# Side-chain swaps in a nanobody against a LysR-type helix-turn-helix domain

The site posed a problem of mixed chemistry: its largely helical surface set hydrophobic side chains among acidic and basic ones, and a binder had to accommodate both. The target was an HTH LysR-type domain-containing protein from Gammaproteobacteria, possibly a single domain of it. All structures and binding effects described here were computed, not measured.

Target sequence: MKLQQMRFVVAIADNQLNVSNAAKALYTSQPGVSRQLRLMEEELDLVIYQRKGKQITGITVQGEYVLAGFREILQKVGEIKYITKTMTLQQDKLEPQYAIAV

Starting nanobody (VHH) sequence: QVQLVESGGGLVQAGGSLRLSCAASGFTYRPLGMRWYRQAPGKEREWVAAILLVLGKTYYADSVKGRFTISRDNAKNTVYLQMNSLKPEDTAVYYCNVETMDYFFRLLDYWGQGTQVTVSA

A model of the two together, with the target as the first chain:
Amino acid sequence: MKLQQMRFVVAIADNQLNVSNAAKALYTSQPGVSRQLRLMEEELDLVIYQRKGKQITGITVQGEYVLAGFREILQKVGEIKYITKTMTLQQDKLEPQYAIAV
Amino acid sequence: QVQLVESGGGLVQAGGSLRLSCAASGFTYRPLGMRWYRQAPGKEREWVAAILLVLGKTYYADSVKGRFTISRDNAKNTVYLQMNSLKPEDTAVYYCNVETMDYFFRLLDYWGQGTQVTVSA
């Protein structure tokens, strides 16, 4: 299970269940996002998103639990990166002296 | 869309108190840090206070230590600046700044429109 896969799966929910819009938000291809979703559903042995034909129409009950977990994992990774960056600054203040990491 | 709304500014006499609020909405990921800045007429914007939201740890500029307190209400996604023992030199437009992350864990920051604080002698 990889952080990239979690980002891809979560981005679908964040982009109105539209895989093409999720791919745009991730600067990647729609087939790439679809593949990572299938691999994640196979690894977890469950269906995260409801489908009607090829269109995602909703989130399954198990999918809601999985998405909530992935959001917390991604949030925690971001928090760890932020704290470690802050710990390299002066101890008693949090100044914006850093270059934007883009 | 991300929005930051400052409120609570106004006119107050020296020695008085004000509480500023910064309400944040529209974030995909919860904010990581929040800061207050101020800008007096003809001066550079200066940092005032910060909160590291994960740990709740607070930081202050030397000019405001002991007089200002930054706090949060995570349920309302709001940060406050309690300003006590106000001085005329505290007169400025106060700005809220919020840091968050994108899907690639790169830092993004957002600014509010500011709220005026005027401290009369």

Residues were numbered sequentially along each chain, not by an antibody scheme. Each round tested one swap in the current lead, initially the starting nanobody.

## Round 1: Leu32 to Ile

With Leu32 to Ile, the modelled complex seemed more loosely bound, and leucine stayed. In CDR1, it had rested against target Glu79 and Tyr82. The variant yielded no reliable pose, so the loss could not be traced to particular contacts.

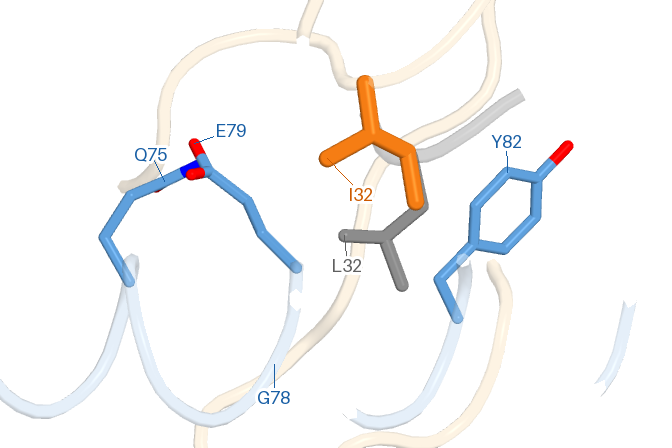
Leu32 to Ile near target Glu79 and Tyr82, with the old side chain gray, the new one orange and target residues blue. The close-ups each come from a single predicted structure, whose polar contacts are dashed; the discussion ignores those that don't recur across predictions.

## Round 2: Leu107 to Thr

Swapping Leu107 to Thr left predicted binding about level with the current lead, which stood. The CDR3 leucine had lain against target Tyr82, whereas the smaller threonine only grazed Tyr82 and Lys85. That hydrophobic contact apparently contributed little.

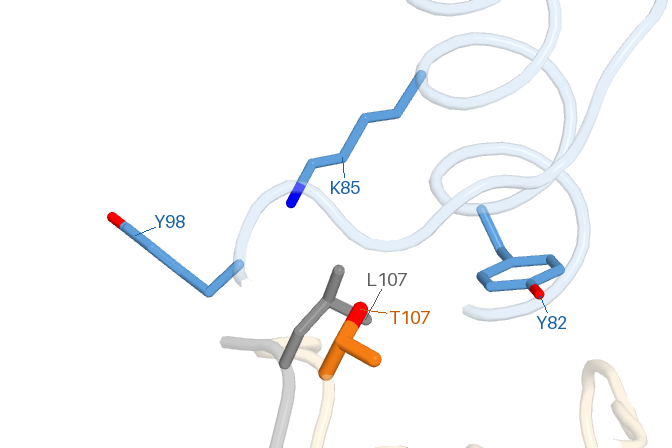
Leu107 to Thr beside target Tyr82, Lys85 and Tyr98.

## Round 3: Leu32 to Phe

The Leu32 to Phe variant was predicted to bind more tightly and became the current lead. Phenylalanine retained the contacts with target Glu79 and Tyr82 and added Gly78. Glycine leaves a helix surface open, and a flat ring plausibly covered it better than leucine or isoleucine. Binder Met101 moved from target Gln75 toward Lys81 and Tyr82, while binder Arg30 lost its salt bridge to target Glu79.

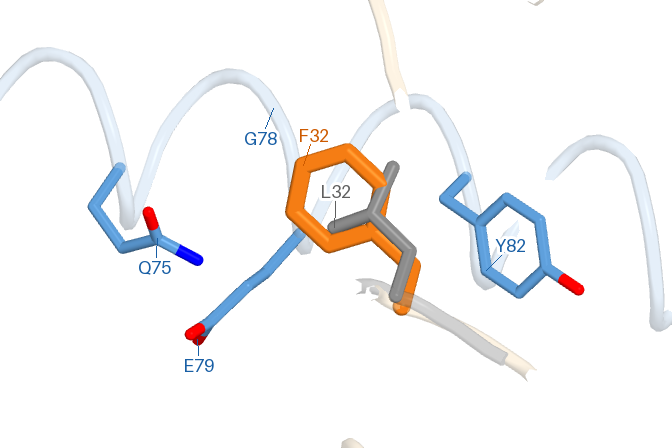
Leu32 to Phe among target Gln75, Gly78, Glu79 and Tyr82.

## Round 4: Asp109 to Ser

For Asp109 to Ser, predicted binding held, and the swap was not adopted. Neither side chain at this CDR3 position touched the target consistently, which probably explained why removing the charge mattered little. A contact between binder Trp47 and target Gln97 disappeared without evident cost.

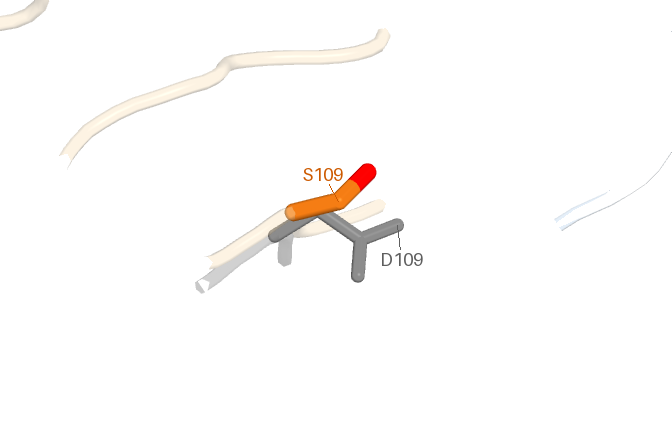
Asp109 to Ser, with no target residue close enough to be drawn.

## Round 5: Phe105 to Asp

With Phe105 to Asp, the predicted association was looser, so phenylalanine remained. Its ring, in CDR3, had covered target Leu74, Val77, Gly78 and Lys81. Aspartate formed salt bridges with target Arg7 and Lys81 but abandoned the rest of that patch. Ion pairs carry a desolvation cost, and these apparently could not replace the buried nonpolar surface.

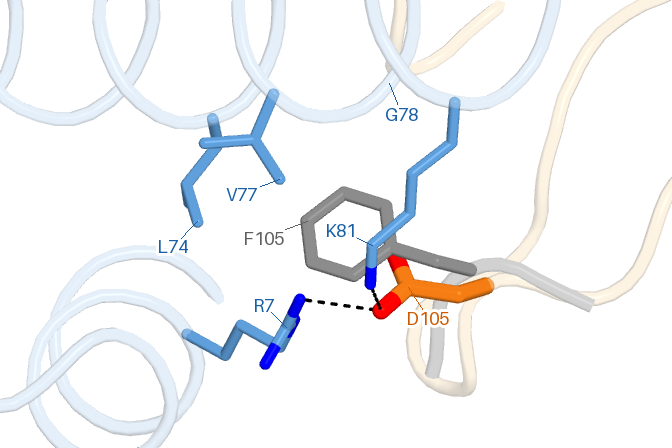
Phe105 to Asp near target Arg7, Leu74, Val77, Gly78 and Lys81.

## Round 6: Leu55 to Ile

Swapping Leu55 to Ile gave a nanobody expected to bind much like the current lead, which was retained. There, the CDR2 leucine only brushed target Ile83 and Met87, and isoleucine made no lasting contact. There seemed to be little to lose.

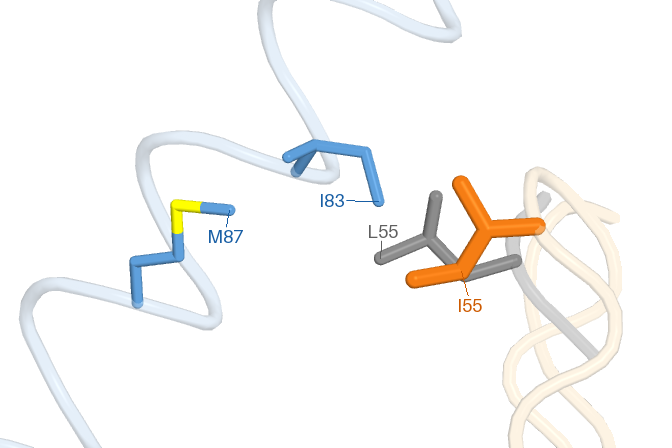
Leu55 to Ile near target Ile83 and Met87.

## Round 7: Phe104 to Tyr

The Phe104 to Tyr variant and the current lead had similar predicted affinity, so the lead stood. In CDR3, phenylalanine had contacted target Leu26 and Tyr27. Tyrosine lay against target Arg7, Ala11 and Leu26 and hydrogen-bonded to Asp14. The pose shifted: binder Arg30 regained target Glu79 and other polar contacts formed, but binder Tyr29 left target Leu74. Gains and losses may have cancelled.

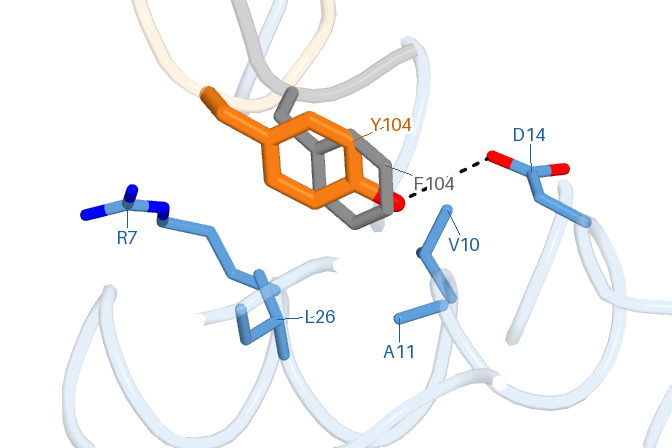
Phe104 to Tyr near target Arg7, Ala11, Asp14 and Leu26, with the old binder laid onto the new pose.

## Round 8: Leu55 to Arg

Predicted binding was essentially unchanged by Leu55 to Arg, and leucine was kept. Arginine gave up the glancing contacts with target Ile83 and Met87 and found no steady partner. Tolerance of both isoleucine and a long cation suggested a peripheral position.

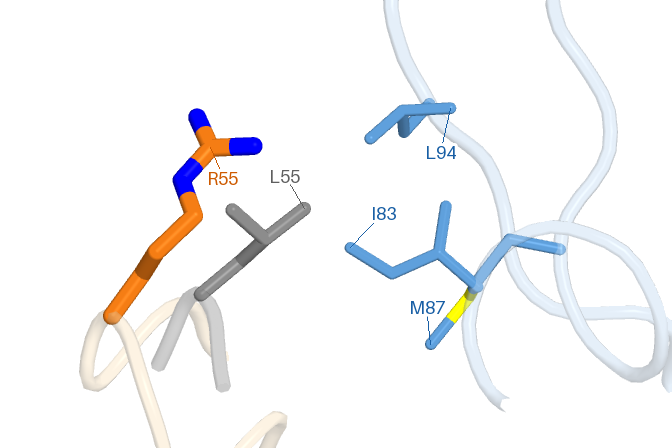
Leu55 to Arg near target Ile83, Met87 and Leu94.

## Round 9: Phe105 to Tyr

With Phe105 to Tyr, the modelled complex seemed just as tightly bound, and the current lead stayed. Tyrosine still covered target Val77, Gly78 and Lys81, exchanging packing on Leu74 for a hydrogen bond to its backbone. Set beside the aspartate result, this suggested that the ring mattered and a hydroxyl was merely tolerated.

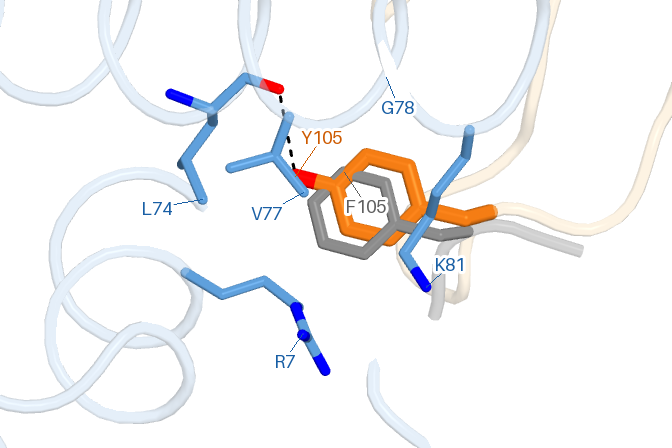
Phe105 to Tyr among target Leu74, Val77, Gly78 and Lys81.

## Round 10: Tyr29 to Trp

Swapping Tyr29 to Trp produced a far stronger predicted binder, which became the current lead. The CDR1 tyrosine had lain on target Leu74 and Gln75; the larger indole kept both and reached Arg71. Tryptophan suits an arginine neighbor, offering a broad face to its aliphatic stem or charged head.

Binder Arg30 also recovered its salt bridge to target Glu79, and binder Tyr103 and Phe104 settled against target Arg7, although binder Met101 left target Lys81 and Tyr82. The benefit may thus have extended beyond the indole itself.

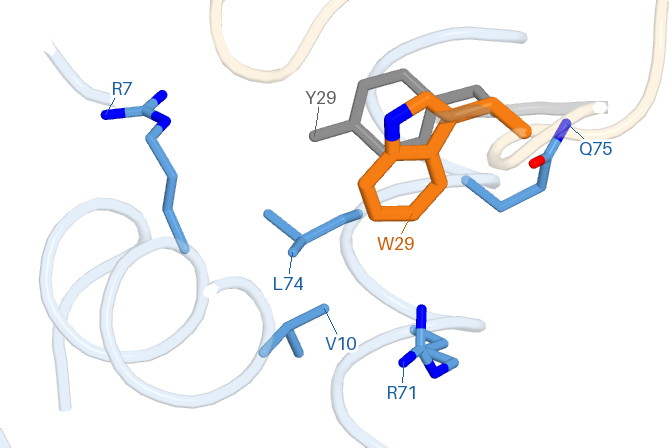
Tyr29 to Trp near target Arg71, Leu74 and Gln75.

## Round 11: Trp29 to Phe

Against the current lead, the Trp29 to Phe variant was predicted to bind more weakly, so tryptophan stayed. Like tyrosine, phenylalanine touched target Leu74 and Gln75 but missed Arg71. Binder Arg30 again lost target Glu79, and binder Tyr103 lost packing on target Arg7 and Asp14. The indole's reach, beyond aromaticity alone, appeared to matter.

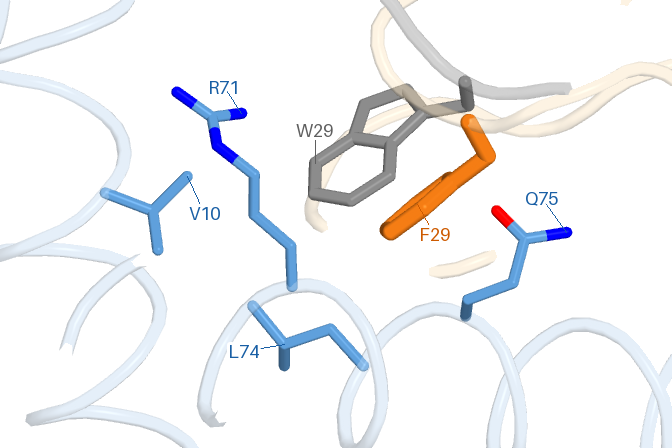
Trp29 to Phe near target Val10, Arg71, Leu74 and Gln75.

## Round 12: Met101 to Gln

Predicted binding worsened with Met101 to Gln, and the swap was dropped. The CDR3 methionine had covered target Gly78, whereas glutamine hydrogen-bonded to the backbone of target Leu74. Binder Tyr59 also lost its hydrogen bond to target Gln90. A thioether probably suited the bare helix surface better than a similarly sized amide.

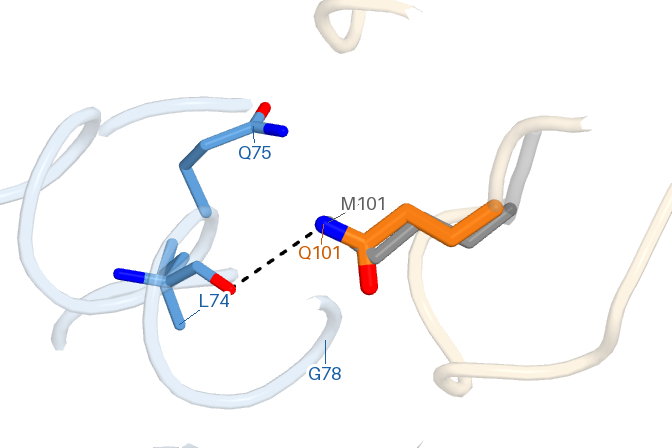
Met101 to Gln beside target Leu74, Gln75 and Gly78.

## Round 13: Phe104 to Trp

With Phe104 to Trp, the complex seemed about as tightly bound in the prediction, and phenylalanine was retained. The indole kept target Arg7 but traded Leu26 and Tyr27 for Phe8. Each aromatic tried here found somewhat different partners, suggesting an accommodating surface with no reward for extra bulk.

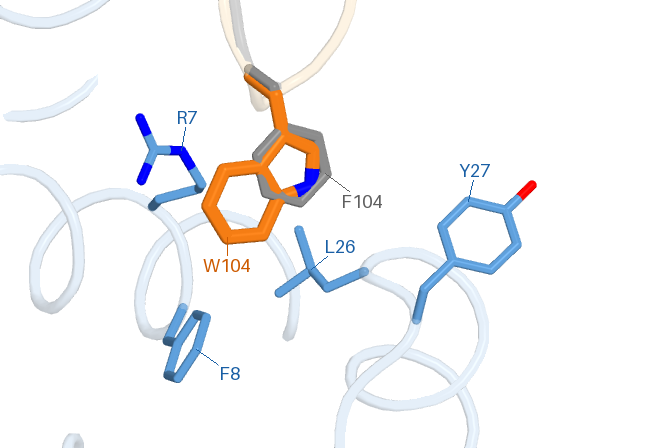
Phe104 to Trp among target Arg7, Phe8, Leu26 and Tyr27.

## Round 14: Glu99 to Met

Swapping Glu99 to Met left a weaker predicted binder, so glutamate stayed. This CDR3 residue had both packed against target Tyr82 and hydrogen-bonded to it. Methionine preserved the packing and added target Ile100 but lost the hydrogen bond, as did binder Tyr59 with target Gln90. A good acceptor for the Tyr82 hydroxyl seemed worth more than added nonpolar contact.

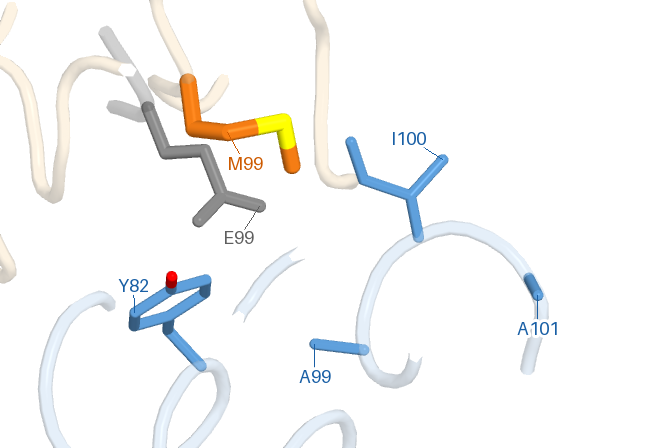
Glu99 to Met beside target Tyr82, Ala99, Ile100 and Ala101.

## Round 15: Tyr103 to Asn

The Tyr103 to Asn variant fell far below the current lead in predicted affinity and was discarded. The CDR3 tyrosine had nestled among target Arg7, Ala11, Asp14 and Leu26, hydrogen-bonding to Asp14 and, through a backbone contact, to Arg7. Asparagine scarcely reached Leu26, and the pose shifted. Polarity without the ring's length and surface apparently could not anchor the loop.

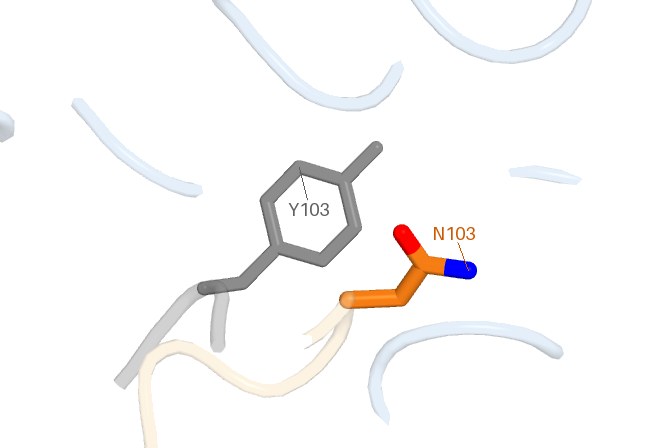
Tyr103 to Asn, with the old binder laid onto the new pose and no target residue close enough to be drawn.

## Round 16: Phe105 to Asp

Repeated in the Trp29 background, Phe105 to Asp sharply worsened predicted binding and was again rejected. Aspartate once more paired with target Arg7 and Lys81, leaving Leu74, Val77 and Gly78. The ring had by now also reached target Leu3, so the larger penalty may have reflected a more extensive hydrophobic seat.

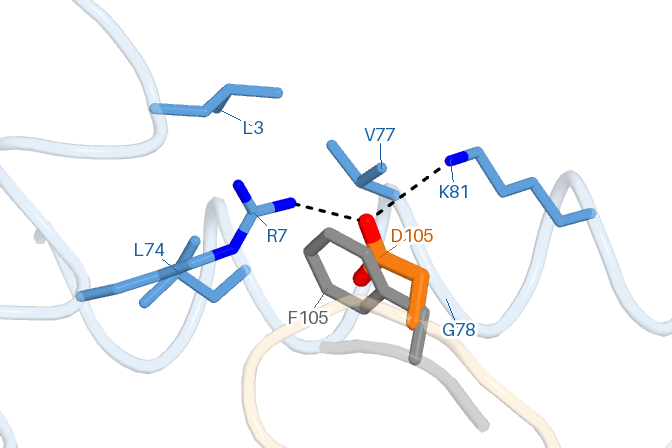
Phe105 to Asp among target Leu3, Arg7, Leu74, Val77, Gly78 and Lys81.

## Round 17: Tyr103 to Glu

With Tyr103 to Glu, the modelled complex seemed far more loosely bound, and tyrosine remained. Glutamate held none of the contacts with target Arg7, Ala11, Asp14 or Leu26. The pose shifted, and binder Phe104 lost target Arg7 and Leu26. Repulsion from target Asp14 was possible, but neutral asparagine had also fared badly, pointing to loss of the phenol as the shared cause.

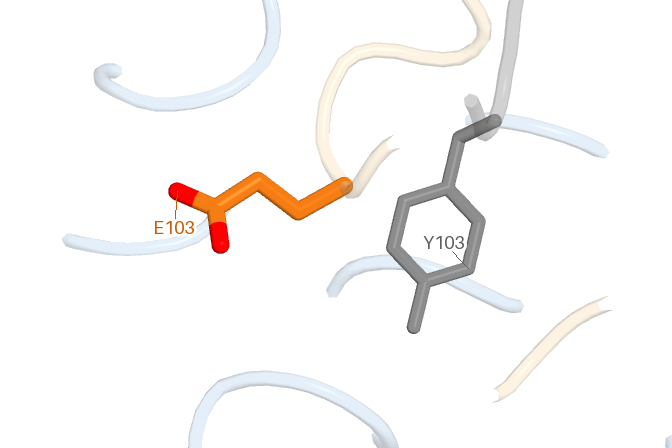
Tyr103 to Glu, with the old binder laid onto the new pose and no target residue near enough to appear.

## Round 18: Phe32 to Arg

Swapping Phe32 to Arg gave a much weaker predicted binder, and phenylalanine was kept. Its ring had lain across target Gly78, Glu79 and Tyr82. Despite the prospect of pairing with Glu79, the arginine variant had no dependable pose. Burying a charge may have been costly, but no contacts were available to support that inference.

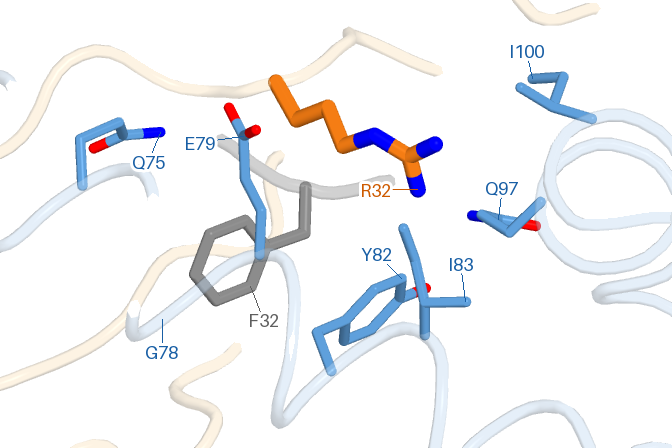
Phe32 to Arg near target Gly78, Glu79, Tyr82 and Ile83.

## Round 19: Arg30 to Leu

The Arg30 to Leu variant was expected to bind more weakly than the current lead, which stood. In CDR1, leucine preserved the packing and backbone hydrogen bond with target Gln75 but forfeited the salt bridges to Glu72 and Glu79. Charge complementarity therefore appeared useful along this acidic stretch.

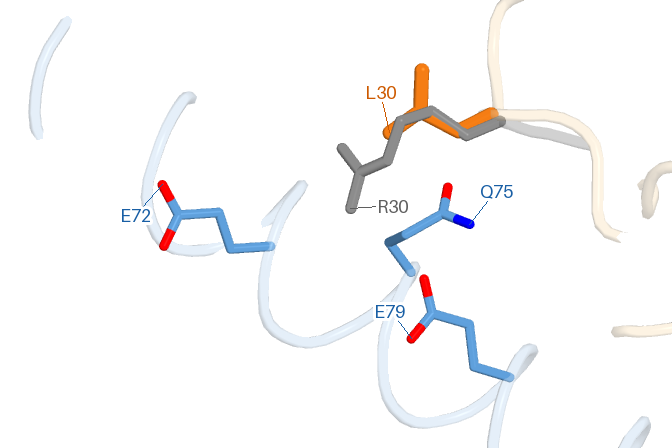
Arg30 to Leu beside target Glu72, Gln75 and Glu79.

## The final design

The best design carried Leu32 to Phe and Tyr29 to Trp. It was predicted to bind far better than the starting nanobody, with moderate confidence in the modelled interface.

Final sequence: QVQLVESGGGLVQAGGSLRLSCAASGFTWRPFGMRWYRQAPGKEREWVAAILLVLGKTYYADSVKGRFTISRDNAKNTVYLQMNSLKPEDTAVYYCNVETMDYFFRLLDYWGQGTQVTVSA

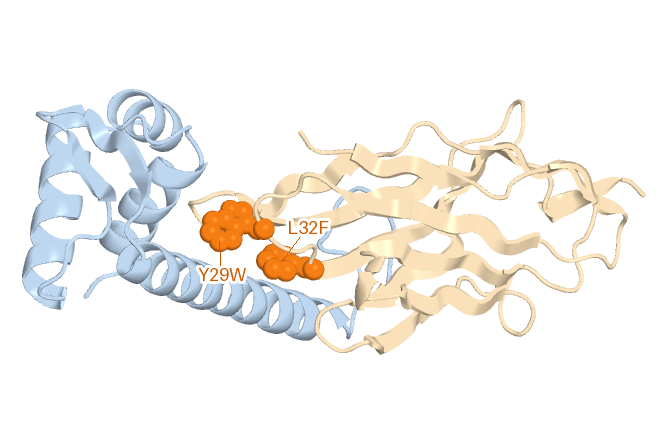
The whole final complex, with the target pale blue, the binder pale orange and the side chains differing from the start as orange spheres.

## What the predictions favored at this site

The predictions favored aromatic cover along the target helix from Arg71 to Tyr82: binder Trp29 reaching target Arg71, binder Phe32 over target Gly78 and Tyr82, and phenylalanine or tyrosine at binder position 105 over target Val77 and Gly78. Binder Met101 supplied further nonpolar cover, while binder Tyr103 appeared to anchor CDR3 between target Arg7, Asp14 and Leu26.

Charged side chains were favored at binder Arg30, facing target Glu72 and Glu79, and binder Glu99, hydrogen-bonded to target Tyr82. Binder position 104 accepted every aromatic tried, and positions 55, 107 and 109 were indifferent to the swaps tested.

The predictions argued against a smaller ring at binder position 29, isoleucine at 32, glutamine at 101 and nonpolar replacements at 30 or 99. Above all, they disfavored replacing the rings at 32, 103 or 105 with charged or small polar side chains, even where an opposite charge lay nearby on the target.